Scientist: The target is the bacterial addiction module toxin RelE: MPKIPVVFYRESDGTAPVLDWLDALPAKAQDKCRIKIERLYELGHELRRPEADLLRDGIYELRIGLQGMNYRILYFFHGRTAAVLAHGLVKERVVPSREIELALTRKRRFEQDPERHTYEET

The starting design is a 90-residue minibinder: GLYTFEELVDYALEELRDDGAFESEEEREEAKRKAKEFVRRKGEELTEEDLARYLLKNLNLTAGQAYNALQFLPDREAEELVDEYERERQ

Structure prediction before any mutation:
Amino acid sequence: MPKIPVVFYRESDGTAPVLDWLDALPAKAQDKCRIKIERLYELGHELRRPEADLLRDGIYELRIGLQGMNYRILYFFHGRTAAVLAHGLVKERVVPSREIELALTRKRRFEQDPERHTYEET
Amino acid sequence: GLYTFEELVDYALEELRDDGAFESEEEREEAKRKAKEFVRRKGEELTEEDLARYLLKNLNLTAGQAYNALQFLPDREAEELVDEYERERQ
């Protein structure tokens, strides 16, 4: 199974919205999200329902359920070189269109300058 | 490759453990065994909706637990089945 690097999208000012979102979650939820991110690394484009699904326009959702809560991490692929984590949310039902649009905006910014929008861990 | 229905059972029951749906690991293992037997008895006629309805009927789930267990369905279908399940329980 082809592994794919998983990277965090960063804003022009260097902040990483998915990392900030993860840090704000309860510890158990953060831990489970990180386990599911590792699954994305391991399976790459092969990850599918029940763990992930295509929403639209190249935006995928990583699905994390815990204690009745429904967490989503929206992501997109940059060719075959990376899976880019663009947006985190807690949803009640269907992912609202505005959340998908935010991820799409980040995807467009990333594609224009990938290195500028790749979070670098220290 | 697609996940087998037995693998979907494994996934759903693992998610339900994380949701606290079972009082013991023994209860969860028994639920898993029974669900896999259902899958085997249905054979090639089984659909994802059949499995979803089995899980809703045979496990006493909150709406949130039900939705998380049905993640093998597209969101719209899972939402419709959970809404139906909730109405039937009221």

How does it sit?

Colleague: Every structure and outcome here is a prediction, not a measurement. The binder's Y3, L8 and Y11 gather around target P50. Further along helix 1, E15, D18 and D19 meet the target's K32, K36 and L66 to G68. Binder N68 lies against target G65, and the following binder loop hydrogen-bonds through its backbone to target R49 and R63. Acidic side chains on helix 5 face target R63, R72, K91 and R93.

Scientist: Binder N68, in helix 4, also hydrogen-bonds to target N70 and the M69 backbone, while the backbone of loop residue Q71 bonds to target R63. Can N68D+Q71F be regarded as beneficial for predicted engagement?

Colleague: No, it is predicted to be detrimental, and no reliable pose emerges. Aspartate lacks asparagine's hydrogen-bond donor and phenylalanine adds bulk, so either could be responsible.

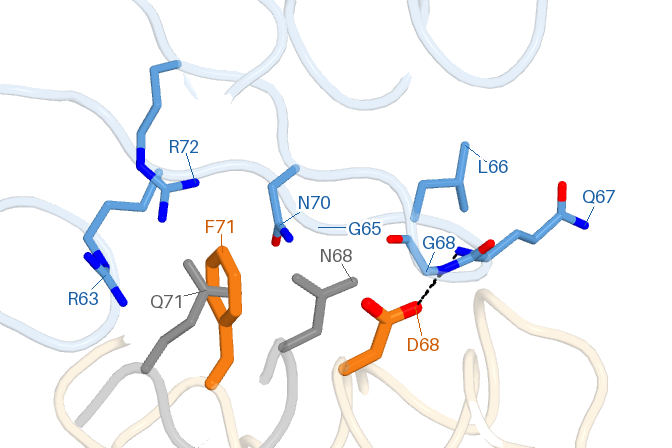
N68D+Q71F near target R63, G65 and N70, with old side chains gray, new ones orange and target residues blue. Dashes in these pictures mark polar contacts in a single prediction; the text follows the consensus of the predictions, so the two can differ.

Scientist: Binder D75, in helix 5, forms salt bridges with target R63, R72 and K91, but sits near the target's acidic E61. So if I introduce D75Q, does predicted binding go down?

Colleague: Yes, it drops. Glutamine hydrogen-bonds to target K91 and the R93 backbone, but the salt bridges go, as do the bonds from binder N68 to target N70 and binder L73 to target R63. Attraction to the basic cluster probably outweighs the nearby repulsion.

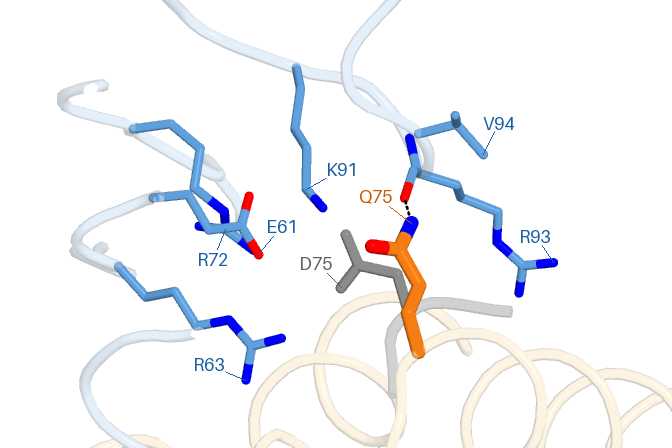
D75Q among target E61, R63, R72, K91 and R93.

Scientist: Binder D18 pairs with target K32 and rests on target L66. Is D18F expected to be affinity-enhancing or affinity-reducing?

Colleague: Expected to be reducing. Phenylalanine only grazes target K32 and Q67, apparently giving up a salt bridge without useful packing in return.

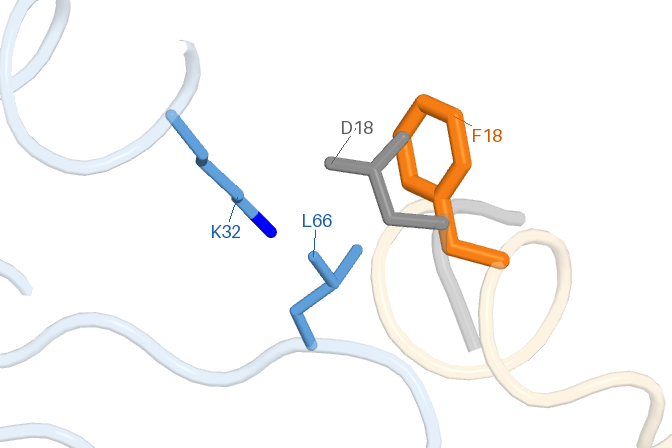
D18F beside target K32 and L66.

Scientist: Binder Y11 lies against target P50 and E51, and binder D19 hydrogen-bonds to the target backbone at Q67 and G68. Can Y11I+D19H be regarded as beneficial?

Colleague: No, it is predicted to be detrimental. Isoleucine keeps only target P50, and histidine shifts to target G65, G68 and N70. Despite some new contacts elsewhere, salt bridges from binder E15 to target K32 and binder D75 to target R72 disappear. Either edit may disturb the fit.

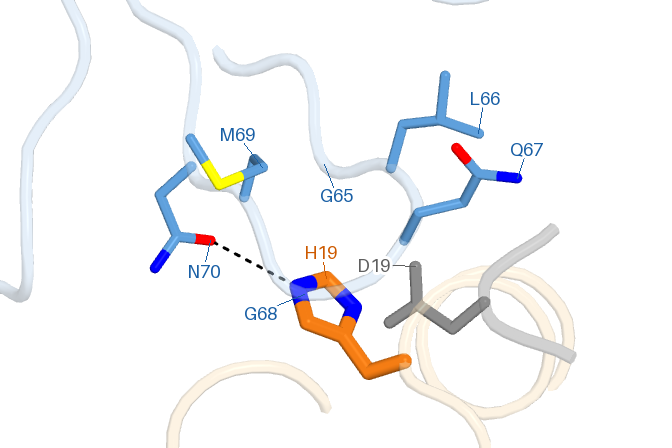
D19H near target G65, G68 and N70.

Scientist: Binder D19 holds that target loop, and binder Q71 has its backbone bond to target R63. If I introduce D19N+Q71V, does modelled binding go down?

Colleague: Yes, it drops. Yet both positions keep their hydrogen bonds, with asparagine touching target L66 and valine target P50. The contacts don't explain the loss.

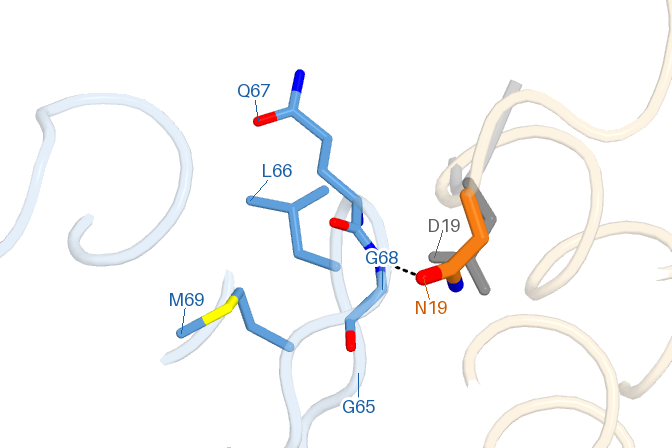
D19N beside target L66, Q67 and G68.

Scientist: Binder L2, in the N-terminal loop, leans on target R48. Is L2V expected to enhance or reduce affinity?

Colleague: Expected to do neither, so the starting design remains the baseline. Valine scarcely reaches R48, suggesting that this contact matters little. Binder E79 also trades its salt bridge with target R93 for contact with target V94.

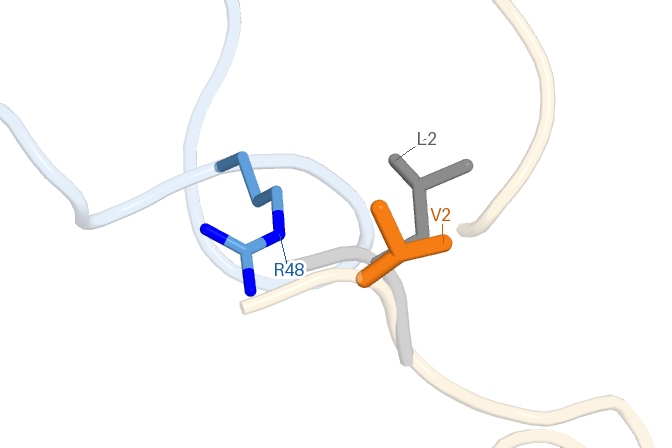
L2V beside target R48.

Scientist: Binder Q65, in helix 4, just brushes target G68, and binder Q71 bonds to target R63. Can Q65E+Q71W be regarded as beneficial?

Colleague: No, the prediction is detrimental, with no dependable placement of the binder. Tryptophan may fit the loop poorly, but its effect can't be separated from that of the new charge.

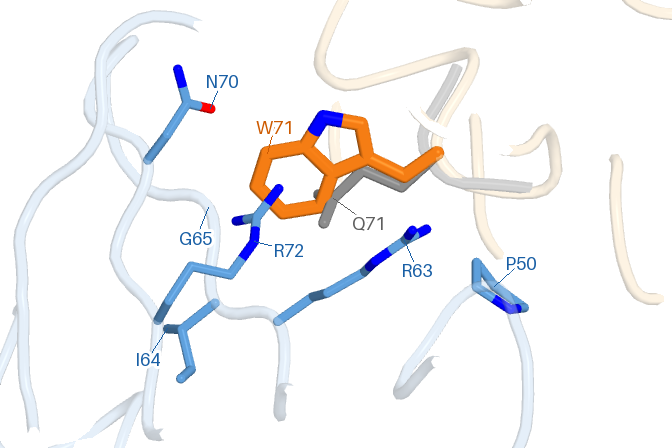
Q71W near target P50, R63 and I64.

Scientist: Binder L2 touches target R48, and binder N68 bonds to target M69 and N70. With L2V+N68E, does predicted binding go down?

Colleague: Yes, it drops. Glutamate still touches target G65 but loses the hydrogen bonds, and binder D18 loses its salt bridge to target K32. Since L2V alone is neutral, N68E is the likely cause, perhaps because it is longer and cannot donate a hydrogen bond.

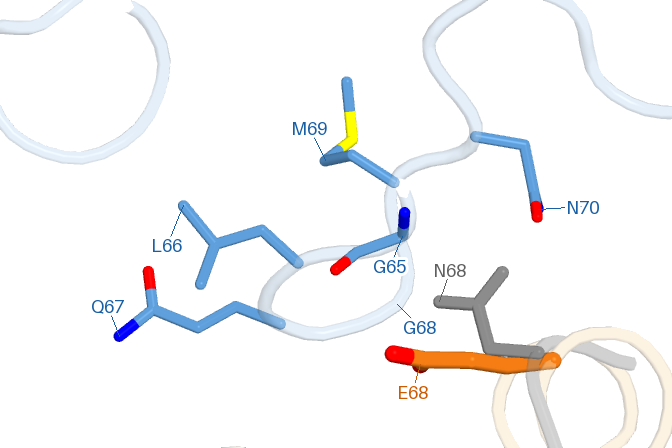
N68E near target G65, M69 and N70.

Scientist: Binder G1, at the N terminus, has no lasting target contact. Is G1Q expected to be affinity-enhancing or affinity-reducing?

Colleague: Expected to be enhancing, and it joins the baseline. Glutamine makes no steady contact either, so the interface offers no explanation.

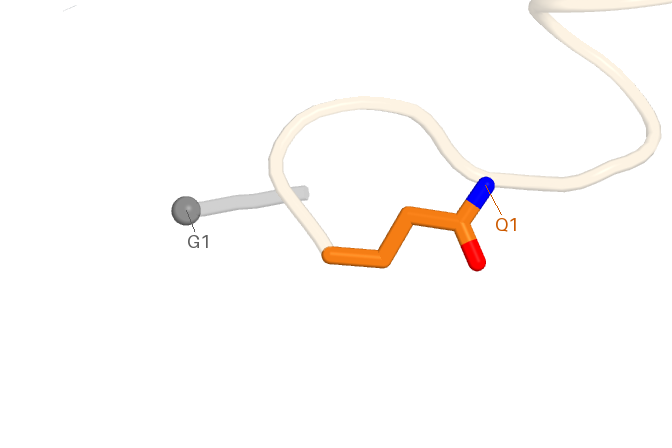
G1Q, with the old binder laid onto the new pose and no target residue close enough to draw.

Scientist: Binder A52, in helix 3, also lacks a steady target contact. Can A52G be regarded as beneficial?

Colleague: Yes, it is predicted to be beneficial, and it is kept. Glycine doesn't engage the target, while binder D75 now rests against target K91 without a salt bridge. A subtle shift in the fold is possible, but the contacts don't account for the gain.

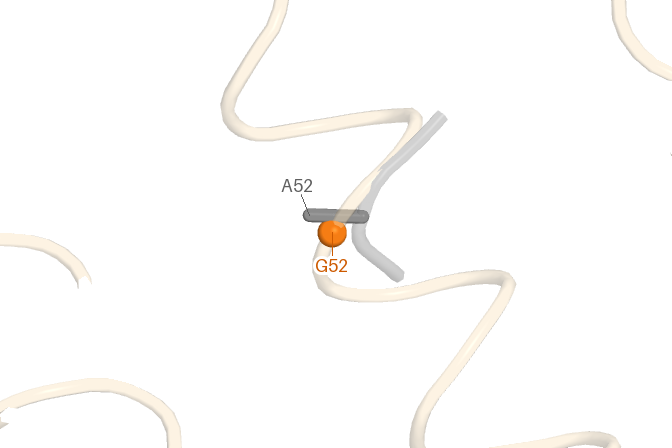
A52G, with no target residue close enough to draw.

Scientist: In this baseline, binder Y11 covers target P50 and E51 and hydrogen-bonds to target K36, while binder E15 pairs with target K32. If I introduce Y11I+E15Y, does computed binding go down?

Colleague: Yes, it drops sharply, and no trustworthy pose remains. Removing the ring and hydroxyl at one position and the charge at the next turn plausibly unseats helix 1.

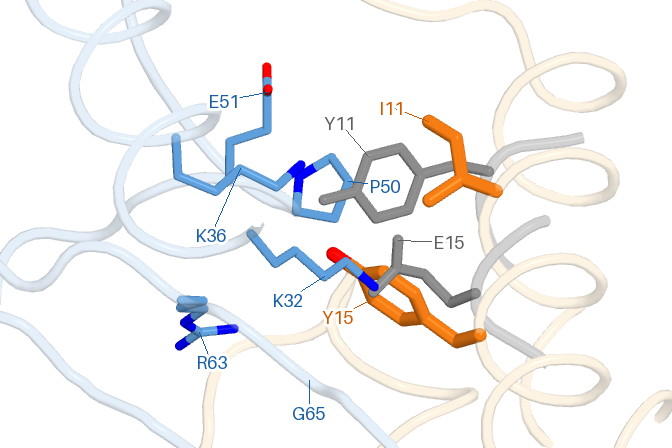
Y11I+E15Y near target K32, K36, P50 and E51.

Scientist: Binder L2 now only grazes target R48. Is L2P expected to enhance or reduce affinity?

Colleague: Expected to do neither, so leucine stays. Proline grazes R48 too, again suggesting that this position contributes little.

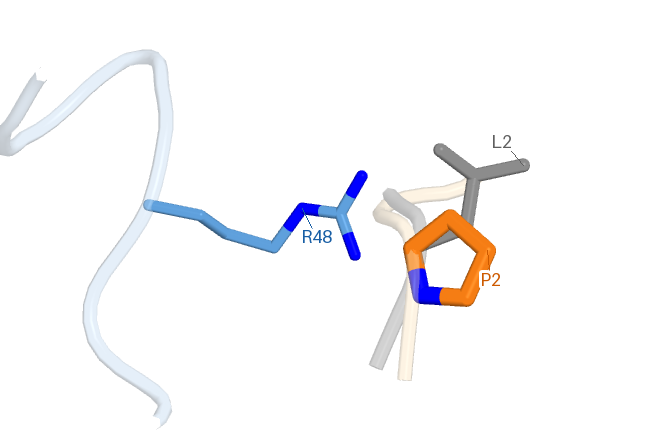
L2P beside target R48.

Scientist: Binder E15 has its salt bridge to target K32, and binder E49, in helix 3, has no steady partner on the target. Can E15Q+E49V be regarded as beneficial?

Colleague: Yes, it is predicted to be beneficial, and both edits carry forward. Glutamine hydrogen-bonds to target K32 and nestles against target G65, bonding to its backbone. Binder D18 gains a backbone bond to target Q67. An amide, both donor and acceptor, may suit this spot, though valine could contribute without contacting the target.

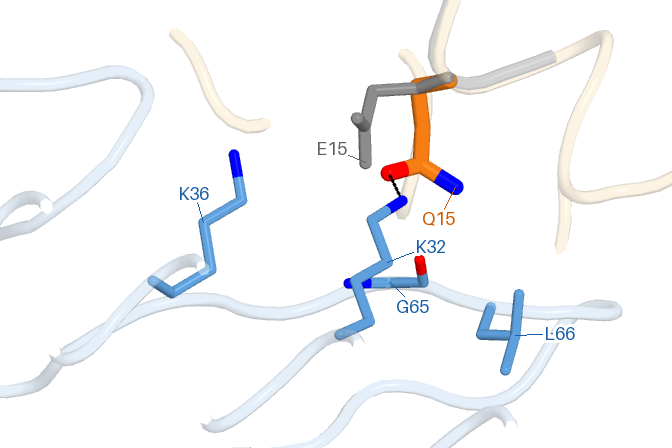
E15Q near target K32, K36 and G65.

Scientist: Binder L73, in the loop before helix 5, bonds to target R63 through its backbone. Is L73A expected to be affinity-enhancing or affinity-reducing?

Colleague: Expected to be strongly reducing. Alanine keeps that bond, but binder D18 and D19 lose bonds to the target backbone at Q67 and G68, respectively. The leucine side chain may support the binder's own fold and so position helix 1.

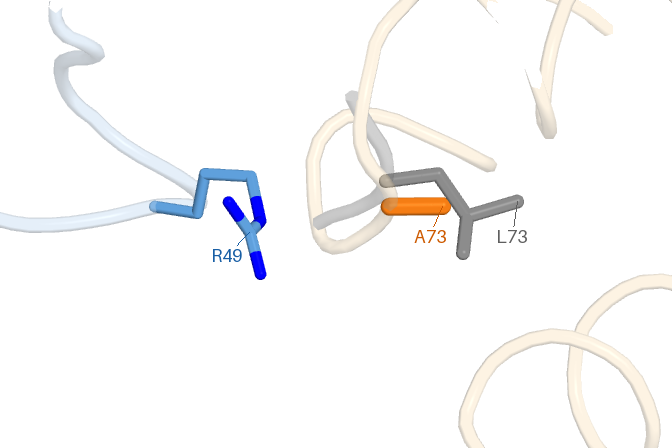
L73A near target R49.

Scientist: Binder Y3, in the N-terminal loop, sits on target P50 and hydrogen-bonds to target E51. Binder Q15 links target K32 and G65. With Y3F+Q15H, does predicted binding go down?

Colleague: Yes, steeply, leaving no credible pose. Phenylalanine lacks the bonding hydroxyl, and histidine may not reproduce glutamine's reach. Their shares of the loss are unknown.

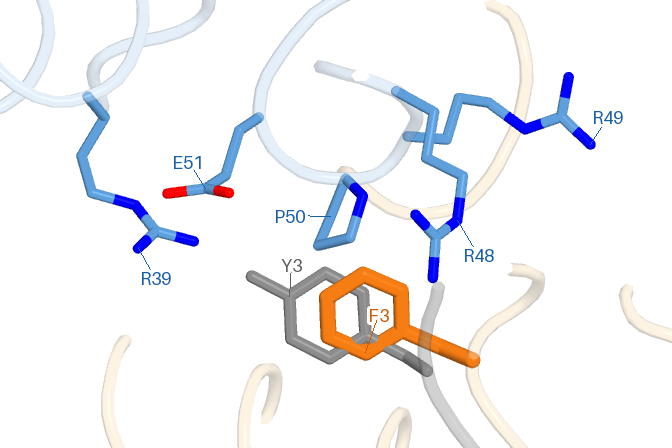
Y3F near target R49, P50 and E51.

Scientist: Binder N68 now touches target G65 and bonds to the target's M69 backbone, and binder L73 bonds to target R63. Can N68H+L73E be regarded as beneficial?

Colleague: No, it is predicted to be highly detrimental. Histidine actually adds contacts, including a bond to target N70, and glutamate keeps the backbone bond. But helix 1 loses the same hydrogen bonds as with L73A. That points to the missing leucine, without clearing histidine.

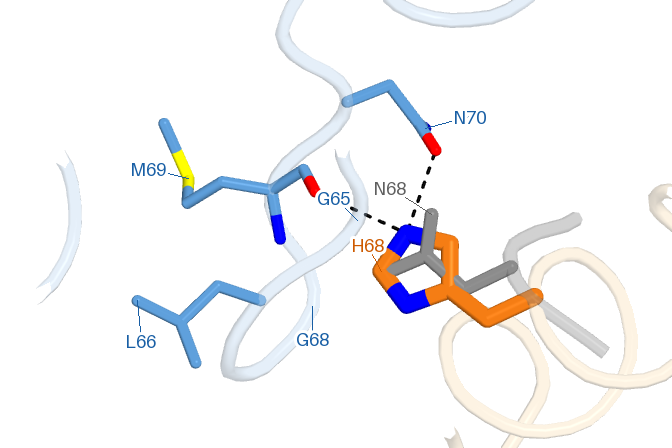
N68H among target G65, L66, G68, M69 and N70.

Scientist: Binder K57, in helix 3, has no steady target contact, and the backbone of loop residue F72 bonds to target R49. Is K57R+F72L expected to enhance or reduce affinity?

Colleague: Expected to enhance it, and both edits are kept. Leucine preserves the backbone bond, arginine makes no lasting contact, and binder D19 stops packing against target Q67. These contacts don't explain the gain, and neither edit can take sole credit.

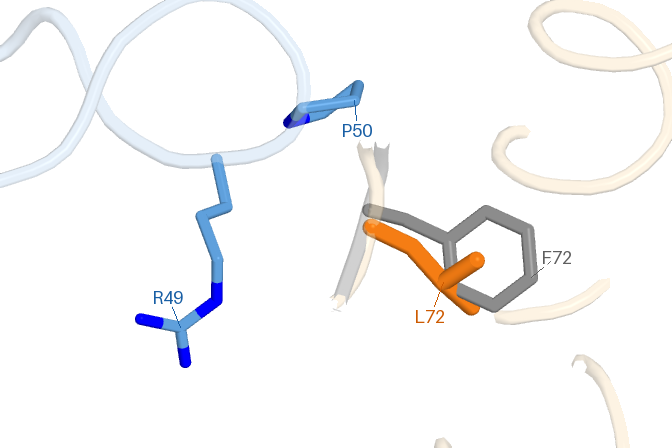
F72L beside target R49 and P50.

Scientist: Binder L2 brushes target R48, and the backbone of binder G64, in helix 4, bonds to target N70. If I introduce L2R+G64E, does modelled binding go down?

Colleague: Yes, it drops a long way, and the pose becomes uncertain. Glutamate may not fit where glycine approaches so closely. Arginine could also repel target R48, even though uncharged replacements are tolerated there.

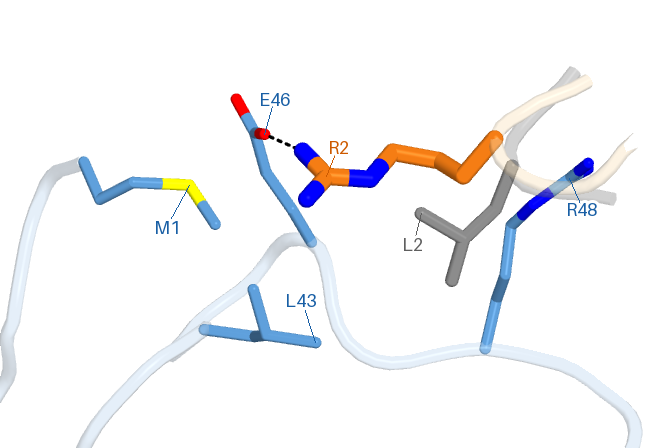
L2R near target L43, E46 and R48.

Scientist: Which design comes out best overall?

Colleague: The one carrying G1Q+E15Q+E49V+A52G+K57R+F72L, predicted to be far better than the start, with a confidently modelled interface: QLYTFEELVDYALEQLRDDGAFESEEEREEAKRKAKEFVRRKGEELTEVDLGRYLLRNLNLTAGQAYNALQLLPDREAEELVDEYERERQ

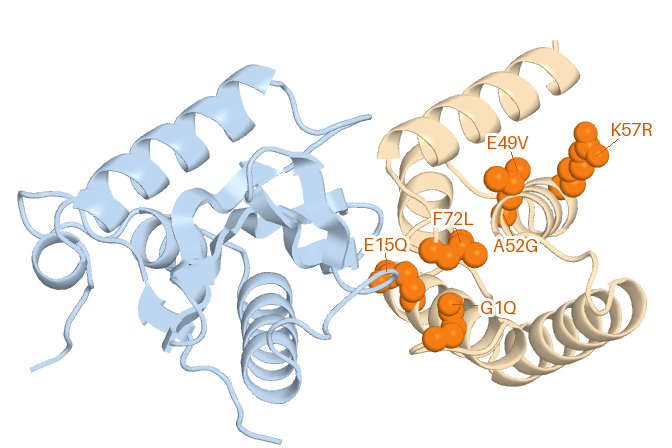
The final complex, with the target pale blue, the binder pale orange and side chains that differ from the start as orange spheres.

Scientist: So what does this target want from a binder?

Colleague: The predictions favor acids facing its basic patches, especially binder D18 at target K32 and binder D75 at target R63 and R72. Binder E79 and D83 also pair with target R93, though no trial tests them. Around target P50, the favored design keeps binder L8 and the tyrosines Y3 and Y11, which combine packing with hydrogen bonds.

Along target G65 to N70, the predictions favor polar groups that meet the backbone, namely binder Q15, D19 and N68, with glycine at binder position 64. The binder loop from 71 to 73 holds target R49 and R63 through its backbone, yet L73 appears to need its hydrophobic side chain too. Positions without steady target contact can also help, as G1Q and A52G suggest.

The predictions disfavor removing the charges at binder D18 or D75, shrinking or charging L73, and putting an acid at 68. Hydrophobic replacements for Q71, changes to either tyrosine and glutamate at 64 also look risky, though that evidence comes only from paired edits.